# Side-chain changes in a minibinder against an Actinomycetota Rieske (2Fe-2S) protein

Target sequence: MSTDNMVDVARAGDLAPNSALKVEVEGHDIALVRCDDGVFAIGNRCSHADVDLSEGEVDGCALECWLHGSQFDLRTGQPLSLPALEPVPTYRVEIVGGGDDARILIDPTPQPTAAHE

Starting binder sequence: SLRALFDYAERELDKYIAMLEKFLKKHGGDPKKRRAAKFALRLAVEMKNQVKKLRKLARKPGGLSAERRREVAEFLIEFLEEMRRAVEEIVNNN

Folding the sequences together gives this model.
Amino acid sequence: MSTDNMVDVARAGDLAPNSALKVEVEGHDIALVRCDDGVFAIGNRCSHADVDLSEGEVDGCALECWLHGSQFDLRTGQPLSLPALEPVPTYRVEIVGGGDDARILIDPTPQPTAAHE
Amino acid sequence: SLRALFDYAERELDKYIAMLEKFLKKHGGDPKKRRAAKFALRLAVEMKNQVKKLRKLARKPGGLSAERRREVAEFLIEFLEEMRRAVEEIVNNN
């Protein structure tokens, strides 16, 4: 509809370094994750099992599922280790404002690069 | 029980690791067979490590809820069946 599909989901100061937070945006269950490279949003459902990825461990800029141990790249959603073989969706994230009071916004539309062209 | 399933999973994974190592020793010169067997071997080794982590989590007081215990059991049963089929295909289709 408009370029304002972004949804305010969190305050930047509330997302600790190397941590993940479960957020729900327009019916999408999303893991909001901070690593040294920034803030990323991926689907919160592990692609092989029905568990919350936000309960996993941040390792570098990957998120590890607690159940099967696979890591997912936070930029691409691609599995970095076995046994996961399928990616999780990624979502566009923007940070508006500065410091700890900045707002974290998510576009709940999964990032489909081909569809935008 | 979940403990019995962990014991079974470790035994099956050890069996598959041994079978795949033997297969690689005999057939590792064939690039296609080598790639398939090495992939399955890495998968078995990594899951054996994950079983150890899950066992530790299951032993903690309040560590796994009844629902999570079911999720672990269903995952391991399915994984081991898939692993069995993959290993049999590799070893028996040479």
């Amino acid at each position: 509809m408009s370029t304002d599909n972004m949804v305010d989901v969190a305050r930047a100061g509330d997302l600790a370094p190397n941590s993940a937070l479960k957020v729900e945006v327009e019916g999408h269950d999303i893991a909001l994750v901070r690593c040294d490279d920034g803030v990323f949003a991926i689907g919160n459902r592990c692609s092989h099992a029905d568990v919350d990825l936000s309960e996993g461990e941040v390792d570098g800029c990957a998120l590890e599922c607690w159940l099967h141990g696979s890591q997912f790249d936070l930029r691409t959603g691609q599995p970095l280790s076995l046994p996961a073989l399928e990616p999780v969706p990624t979502y566009r994230v923007e940070i508006v404002g500065g410091g700890d009071d900045a707002r974290i916004l998510i576009d709940p539309t999964p990032q489909p690069t081909a569809a935008h062209e | 029980s979940l403990r019995a399933l962990f014991d079974y999973a470790e035994r099956e994974l050890d069996k598959y690791i041994a079978m795949l190592e033997k297969f690689l020793k005999k057939h590792g010169g064939d690039p296609k067979k080598r790639r398939a067997a090495k992939f399955a071997l890495r998968l078995a080794v990594e899951m054996k490590n994950q079983v150890k982590k899950l066992r530790k989590l299951a032993r903690k007081p309040g560590g796994l809820s009844a629902e999570r215990r079911r999720e672990v059991a269903e995952f391991l049963i399915e994984f081991l069946e898939e692993m069995r089929r993959a290993v049999e295909e590799i070893v028996n289709n040479n």

The target is a Rieske (2Fe-2S) protein from Actinomycetota, or possibly one domain of it. The site consists mostly of target loop residues: D50, V51, W66, L67, H68, S81, L82, P83 and L85. Strands contribute E57, E64, C65 and G69, and a helix contributes E55. The binder is a helical protein of 94 residues, initially without a reliable pose on the target.

All structures and effects on binding described here are computed, not measured. Each trial alters the incumbent, meaning the best design so far, and is compared with it.

## Trial 1: L43K + F75H

As a variant of the starting design, L43K + F75H is a weaker predicted binder. Two hydrophobic side chains, in binder helices 2 and 3 respectively, become more polar. Neither design has a dependable pose, so contacts cannot explain the result. Both changes are dropped.

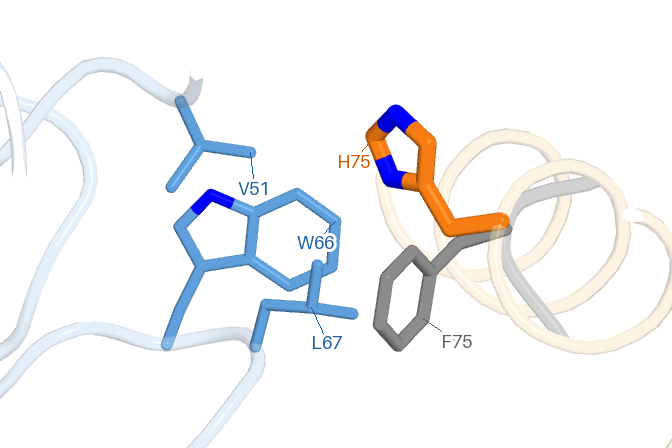
F75H near target V51, W66 and L67, with the old binder laid onto the new pose; close-ups show the old side chain in gray, the new in orange and target residues in blue. Each close-up shows one of several predicted models, with close polar atoms joined by dashes; only those that persist from model to model count as bonds in the text.

## Trial 2: Q50Y

Versus the incumbent, the Q50Y variant is expected to be the weaker binder. An amide in helix 2 gives way to a larger aromatic side chain, but the binder's placement stays uncertain and offers no structural explanation. The starting design remains the incumbent.

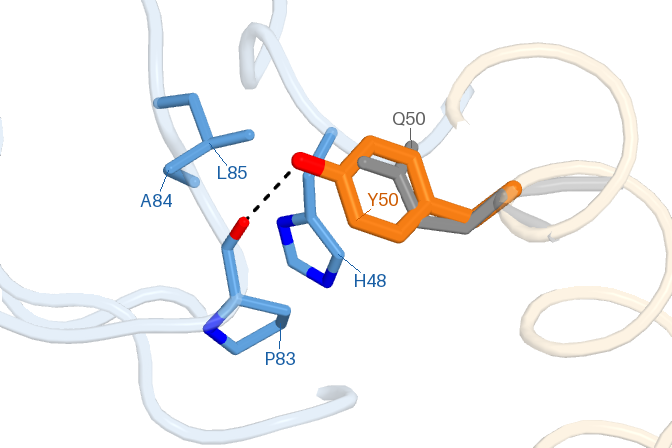
Q50Y near target H48, P83, A84 and L85, with the old binder laid onto the new pose.

## Trial 3: E67R

Carrying E67R, the binder forms a stronger predicted interaction than the incumbent does. A well-defined pose emerges, in which R67 of binder helix 3 makes a salt bridge with target E55. Reversing the charge plausibly turns repulsion from this acidic residue into attraction. E67R is carried forward.

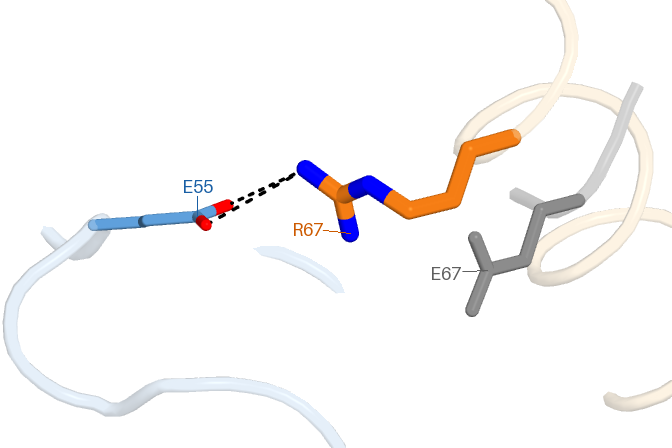
E67R with target E55.

## Trial 4: E71K

As a variant of the incumbent, E71K is modelled as a stronger binder. The old glutamate in helix 3 only grazes target D50, V51, W66 and L67. The lysine hydrogen-bonds to the backbone of target D50 and rests against V51. Unlike a carboxylate, its amine can donate a hydrogen bond, and its charge probably suits the acidic surroundings. E71K is kept.

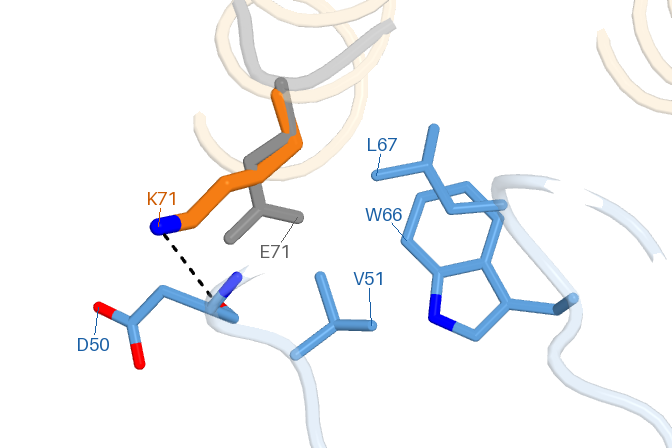
E71K with target D50, V51, W66 and L67.

## Trial 5: Q50E

Versus the incumbent, the Q50E variant is predicted to be much the weaker binder. In binder helix 2, Q50 hydrogen-bonds to the backbone of target W66 and L67 and lies against L67, H68 and G69. With glutamate, no reliable pose remains. The shapes are similar, so the likely cause is the exchange of a hydrogen-bond donor for a negative charge beside the target backbone. The change is discarded.

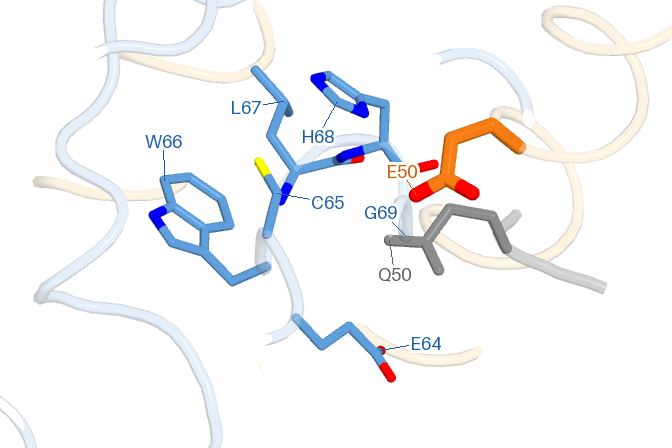
Q50E beside the target segment from E64 to G69.

## Trial 6: R42F

Carrying R42F, the binder forms a far weaker computed interaction than the incumbent does. Both side chains at this helix 2 position touch target L82, but contacts disappear elsewhere: binder F39 with target L85, binder M47 with target P83, and binder Q50 with target G69. The rigid ring may shift how the helix sits. The binder keeps R42.

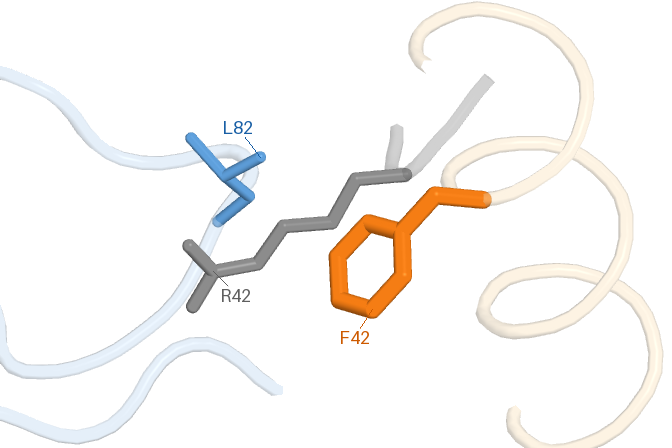
R42F with target L82.

## Trial 7: D7E + K53H

As a variant of the incumbent, D7E + K53H is a much weaker predicted binder. Position 7, in helix 1, makes no persistent target contact in either form. In helix 2, K53 has a salt bridge with target E64, whereas the shorter, largely neutral histidine has no stable partner. Losing the bridge is the likelier cause, although the changes are not tested separately. Neither is kept.

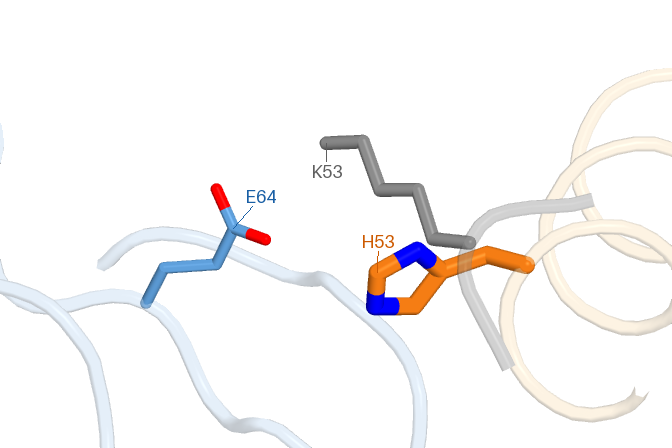
K53H with target E64.

## Trial 8: Q50Y

Versus the incumbent, the Q50Y variant is expected to be the stronger binder. Tyrosine preserves the hydrogen bond to the backbone of target W66 and the contacts with H68 and G69, while giving up those with L67. Elsewhere, binder K53 gains a salt bridge with target E57, and binder K71 meets target W66. Binder R68 trades its salt bridge with target E55 for a hydrogen bond to that residue's backbone, and binder L54 and L57 no longer pack against target W66.

The same change is unfavorable in trial 2, which suggests that the ring helps only once E67R, E71K or both have settled the pose. Q50Y is carried forward.

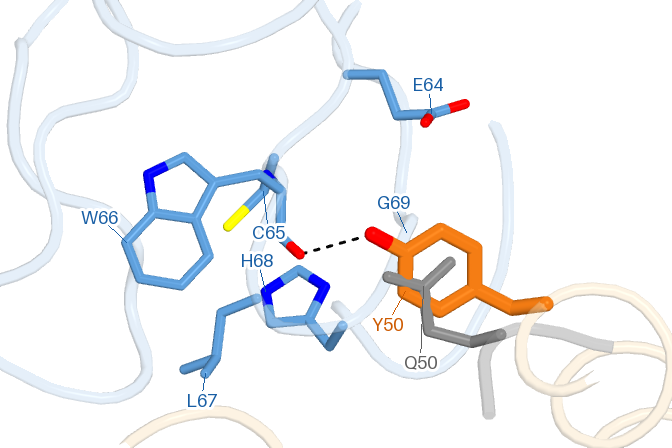
Q50Y beside the target segment from E64 to G69.

## Trial 9: L54Y

Carrying L54Y, the binder is predicted to interact far more weakly than the incumbent. L54, in binder helix 2, only brushes target W66, yet tyrosine leaves the pose unresolved. There may be too little room for a ring here. The leucine stays.

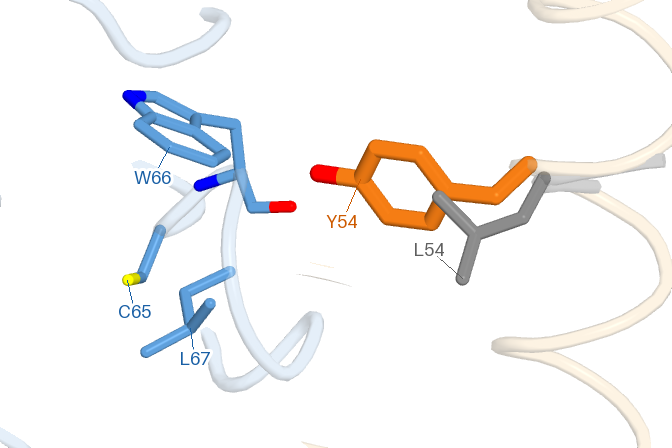
L54Y near target C65, W66 and L67, with the variant laid onto the earlier design's pose.

## Trial 10: L43P

As a variant of the incumbent, L43P is modelled as a far weaker binder. Binder L43 sits against target L82 and P83, and the proline variant cannot be placed with confidence. Proline lacks both leucine's reach and the backbone NH that a helix uses, so it probably removes hydrophobic contact and distorts helix 2. The change is dropped.

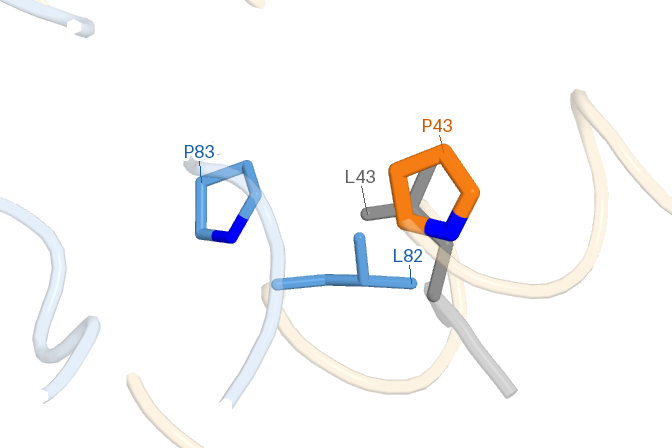
L43P with target L82 and P83.

## Trial 11: E46Q + R68Q

Versus the incumbent, the E46Q + R68Q variant is by far the weaker predicted binder. In helix 2, Q46 touches target L82 but lacks the glutamate's hydrogen bond to its backbone. In helix 3, Q68 still meets target W66 but lacks the arginine's hydrogen bond to the backbone of target E55. This trial alone cannot divide the cost between the changes, and neither is retained.

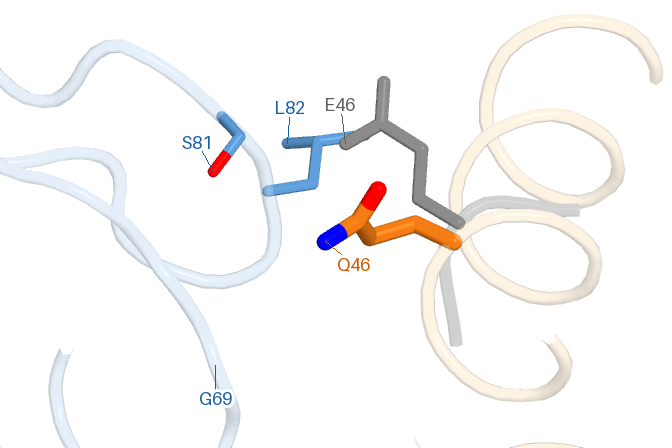
E46Q with target G69, S81 and L82.

## Trial 12: L54M

Carrying L54M, the binder forms a much weaker modelled interaction than the incumbent does. Methionine is hydrophobic and close to leucine in size, yet the pose again becomes uncertain. The leucine's marginal contact with target W66 does not explain this. Together with L54Y, the result hints that its branched shape matters, perhaps within the binder's own fold. The incumbent stands.

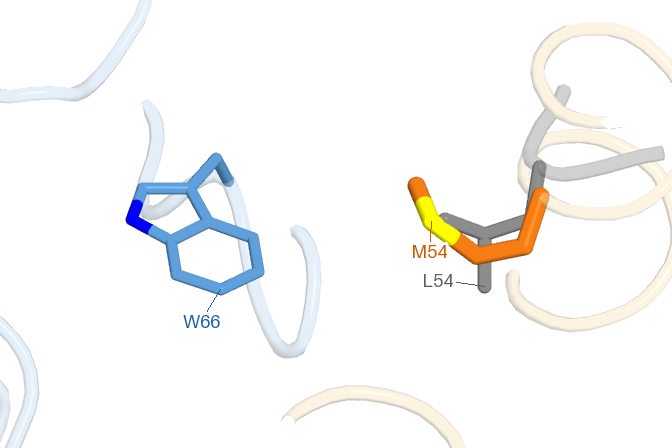
L54M with target W66.

## Trial 13: K38E + V72I

As a variant of the incumbent, K38E + V72I is a stronger predicted binder. Position 38, in helix 2, has no lasting target contact before or after, while position 72, in helix 3, lies against target W66 in both forms. Isoleucine's extra carbon may fit the indole better, and the charge reversal may act within the binder, but neither effect is isolated. Both changes are carried forward.

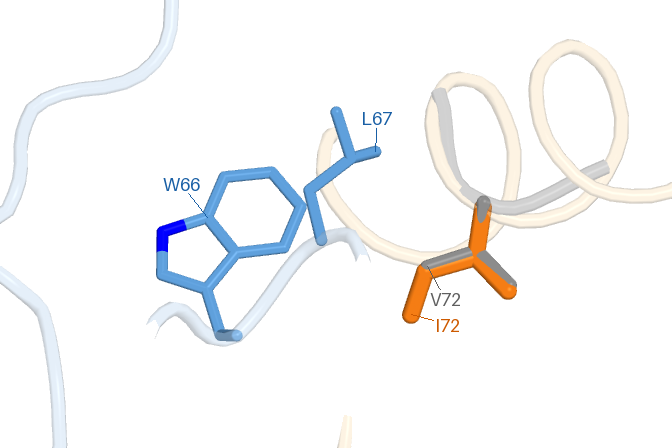
V72I with target W66 and L67.

## Trial 14: E46W

Versus the incumbent, the E46W variant is expected to bind much more weakly. Binder E46 rests on target L82 and hydrogen-bonds to its backbone, whereas the variant has no well-defined pose. The indole is probably too bulky to fit beside this target loop. The change is discarded.

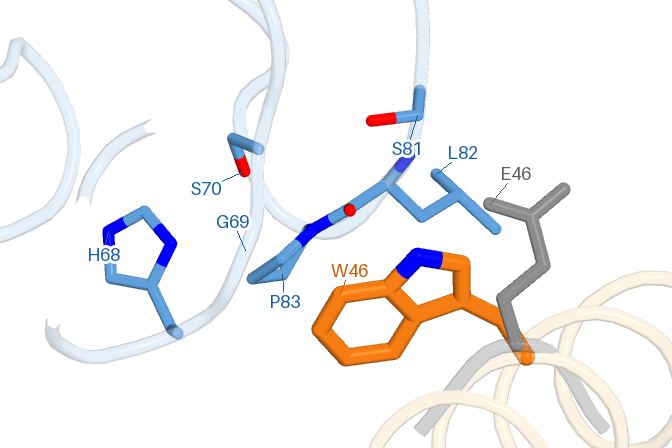
E46W with target H68, G69, S70, S81, L82 and P83.

## Trial 15: R68Y

Carrying R68Y, the binder forms a far weaker predicted interaction than the incumbent does. Binder R68 hydrogen-bonds to the backbone of target E55 while lying against target W66, and with tyrosine the placement is unreliable. A neutral ring apparently cannot stand in for a long, flexible cation between acidic and aromatic residues. The arginine stays.

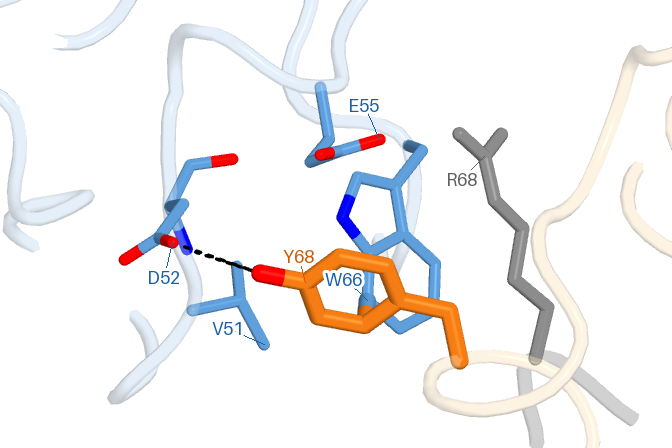
R68Y with target V51, D52, E55 and W66.

## Trial 16: R68H

As a variant of the incumbent, R68H is computed to be a much weaker binder. No dependable pose remains. Histidine can donate a hydrogen bond, but it is short and mostly uncharged, so it probably cannot engage target E55 and W66 as arginine does. The change is dropped.

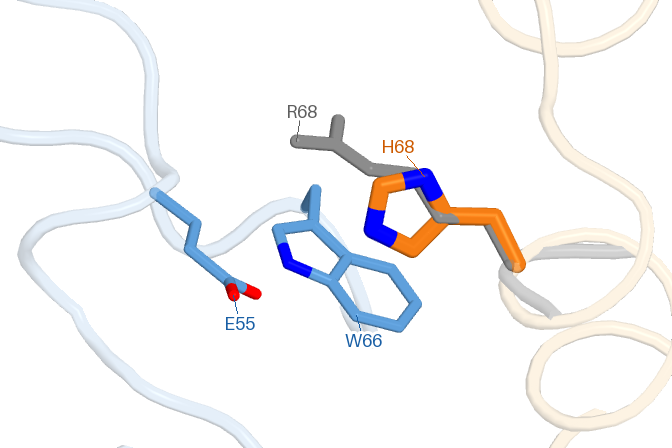
R68H near target E55 and W66, with the variant laid onto the earlier design's pose.

## Trial 17: E46K + R68F

Versus the incumbent, the E46K + R68F variant is predicted to be much the weaker binder. One change reverses the charge beside target L82, the other removes the donor to the backbone of target E55, and the pose is left unresolved. The single changes at binder position 68 suggest that R68F could suffice, leaving the effect of E46K unknown. Neither is kept.

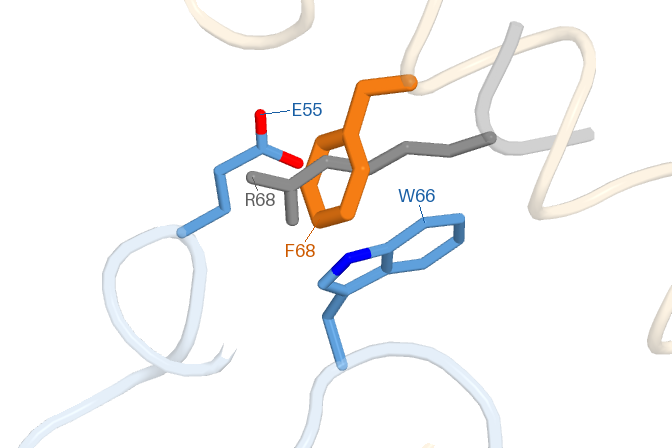
R68F with target E55 and W66.

## Trial 18: R55K

Carrying R55K, the binder forms a predicted interaction that roughly matches the incumbent's. This helix 2 position keeps its positive charge and has no consistent target contact with either side chain. Binder I72 gains a contact with target L67, without evident benefit. The incumbent is retained.

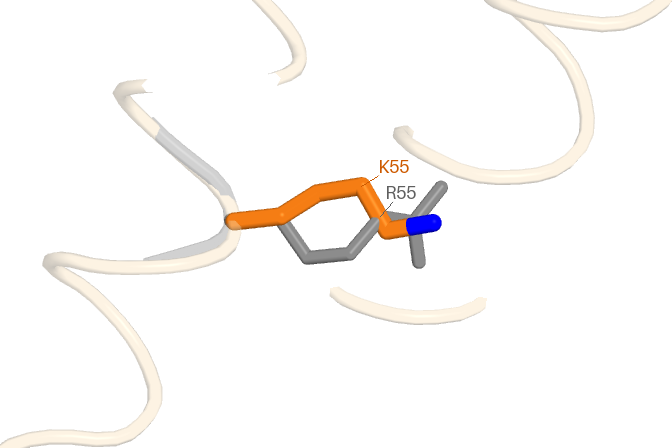
R55K, with no target residue close enough to be drawn.

## Trial 19: E46S

As a variant of the incumbent, E46S is modelled as an about equally effective binder. Serine still touches target L82 but makes no hydrogen bond to its backbone. That bond therefore seems dispensable, which fits bulk as the problem in E46W and points toward R68Q as the likelier cause in trial 11. The binder keeps E46.

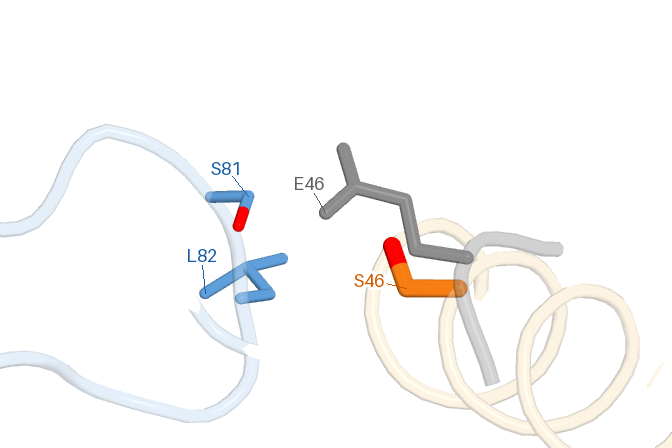
E46S with target S81 and L82.

## The final design: K38E + Q50Y + E67R + E71K + V72I

The best design is the one from trial 13. It is predicted to bind far better than the starting design, and its interface is modelled with confidence.

Final binder sequence: SLRALFDYAERELDKYIAMLEKFLKKHGGDPKKRRAAEFALRLAVEMKNYVKKLRKLARKPGGLSARRRRKIAEFLIEFLEEMRRAVEEIVNNN

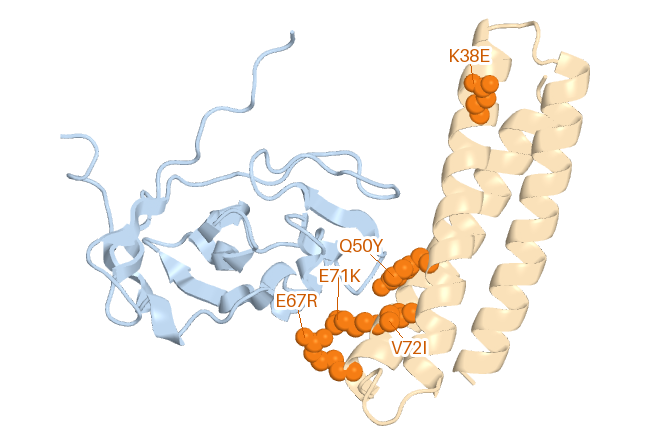
The whole final complex, with the target in pale blue, the binder in pale orange and the side chains that differ from the start as orange spheres.

## What this target wants from a binder

The predictions favor long, positively charged side chains facing the target's acidic residues. Binder R67 pairs with target E55, binder R68 bonds to that residue's backbone, and binder K53 pairs with target E57 and E64. Target W66 is surrounded by binder R67, R68, K71 and I72, with lysine preferred to glutamate at position 71. Once helix 3 carries these charges, tyrosine is favored at binder position 50, where it bonds to the backbone of target W66 and covers H68 and G69.

Nonpolar contact supplies most of the remaining interface. Binder F39, L43 and M47, flanked by R42 and E46, cover the target patch of L82, P83 and L85, while binder F75 meets target L67 and H68. Binder position 46 accepts serine as well as glutamate, and position 55 accepts lysine as well as arginine.

On the binder, the predictions disfavor glutamate at positions 50, 67 and 71, aromatic replacements at 42, 46 and 68, and proline at 43. They also favor keeping leucine at 54, where both tyrosine and methionine are costly even though the leucine makes little contact with the target.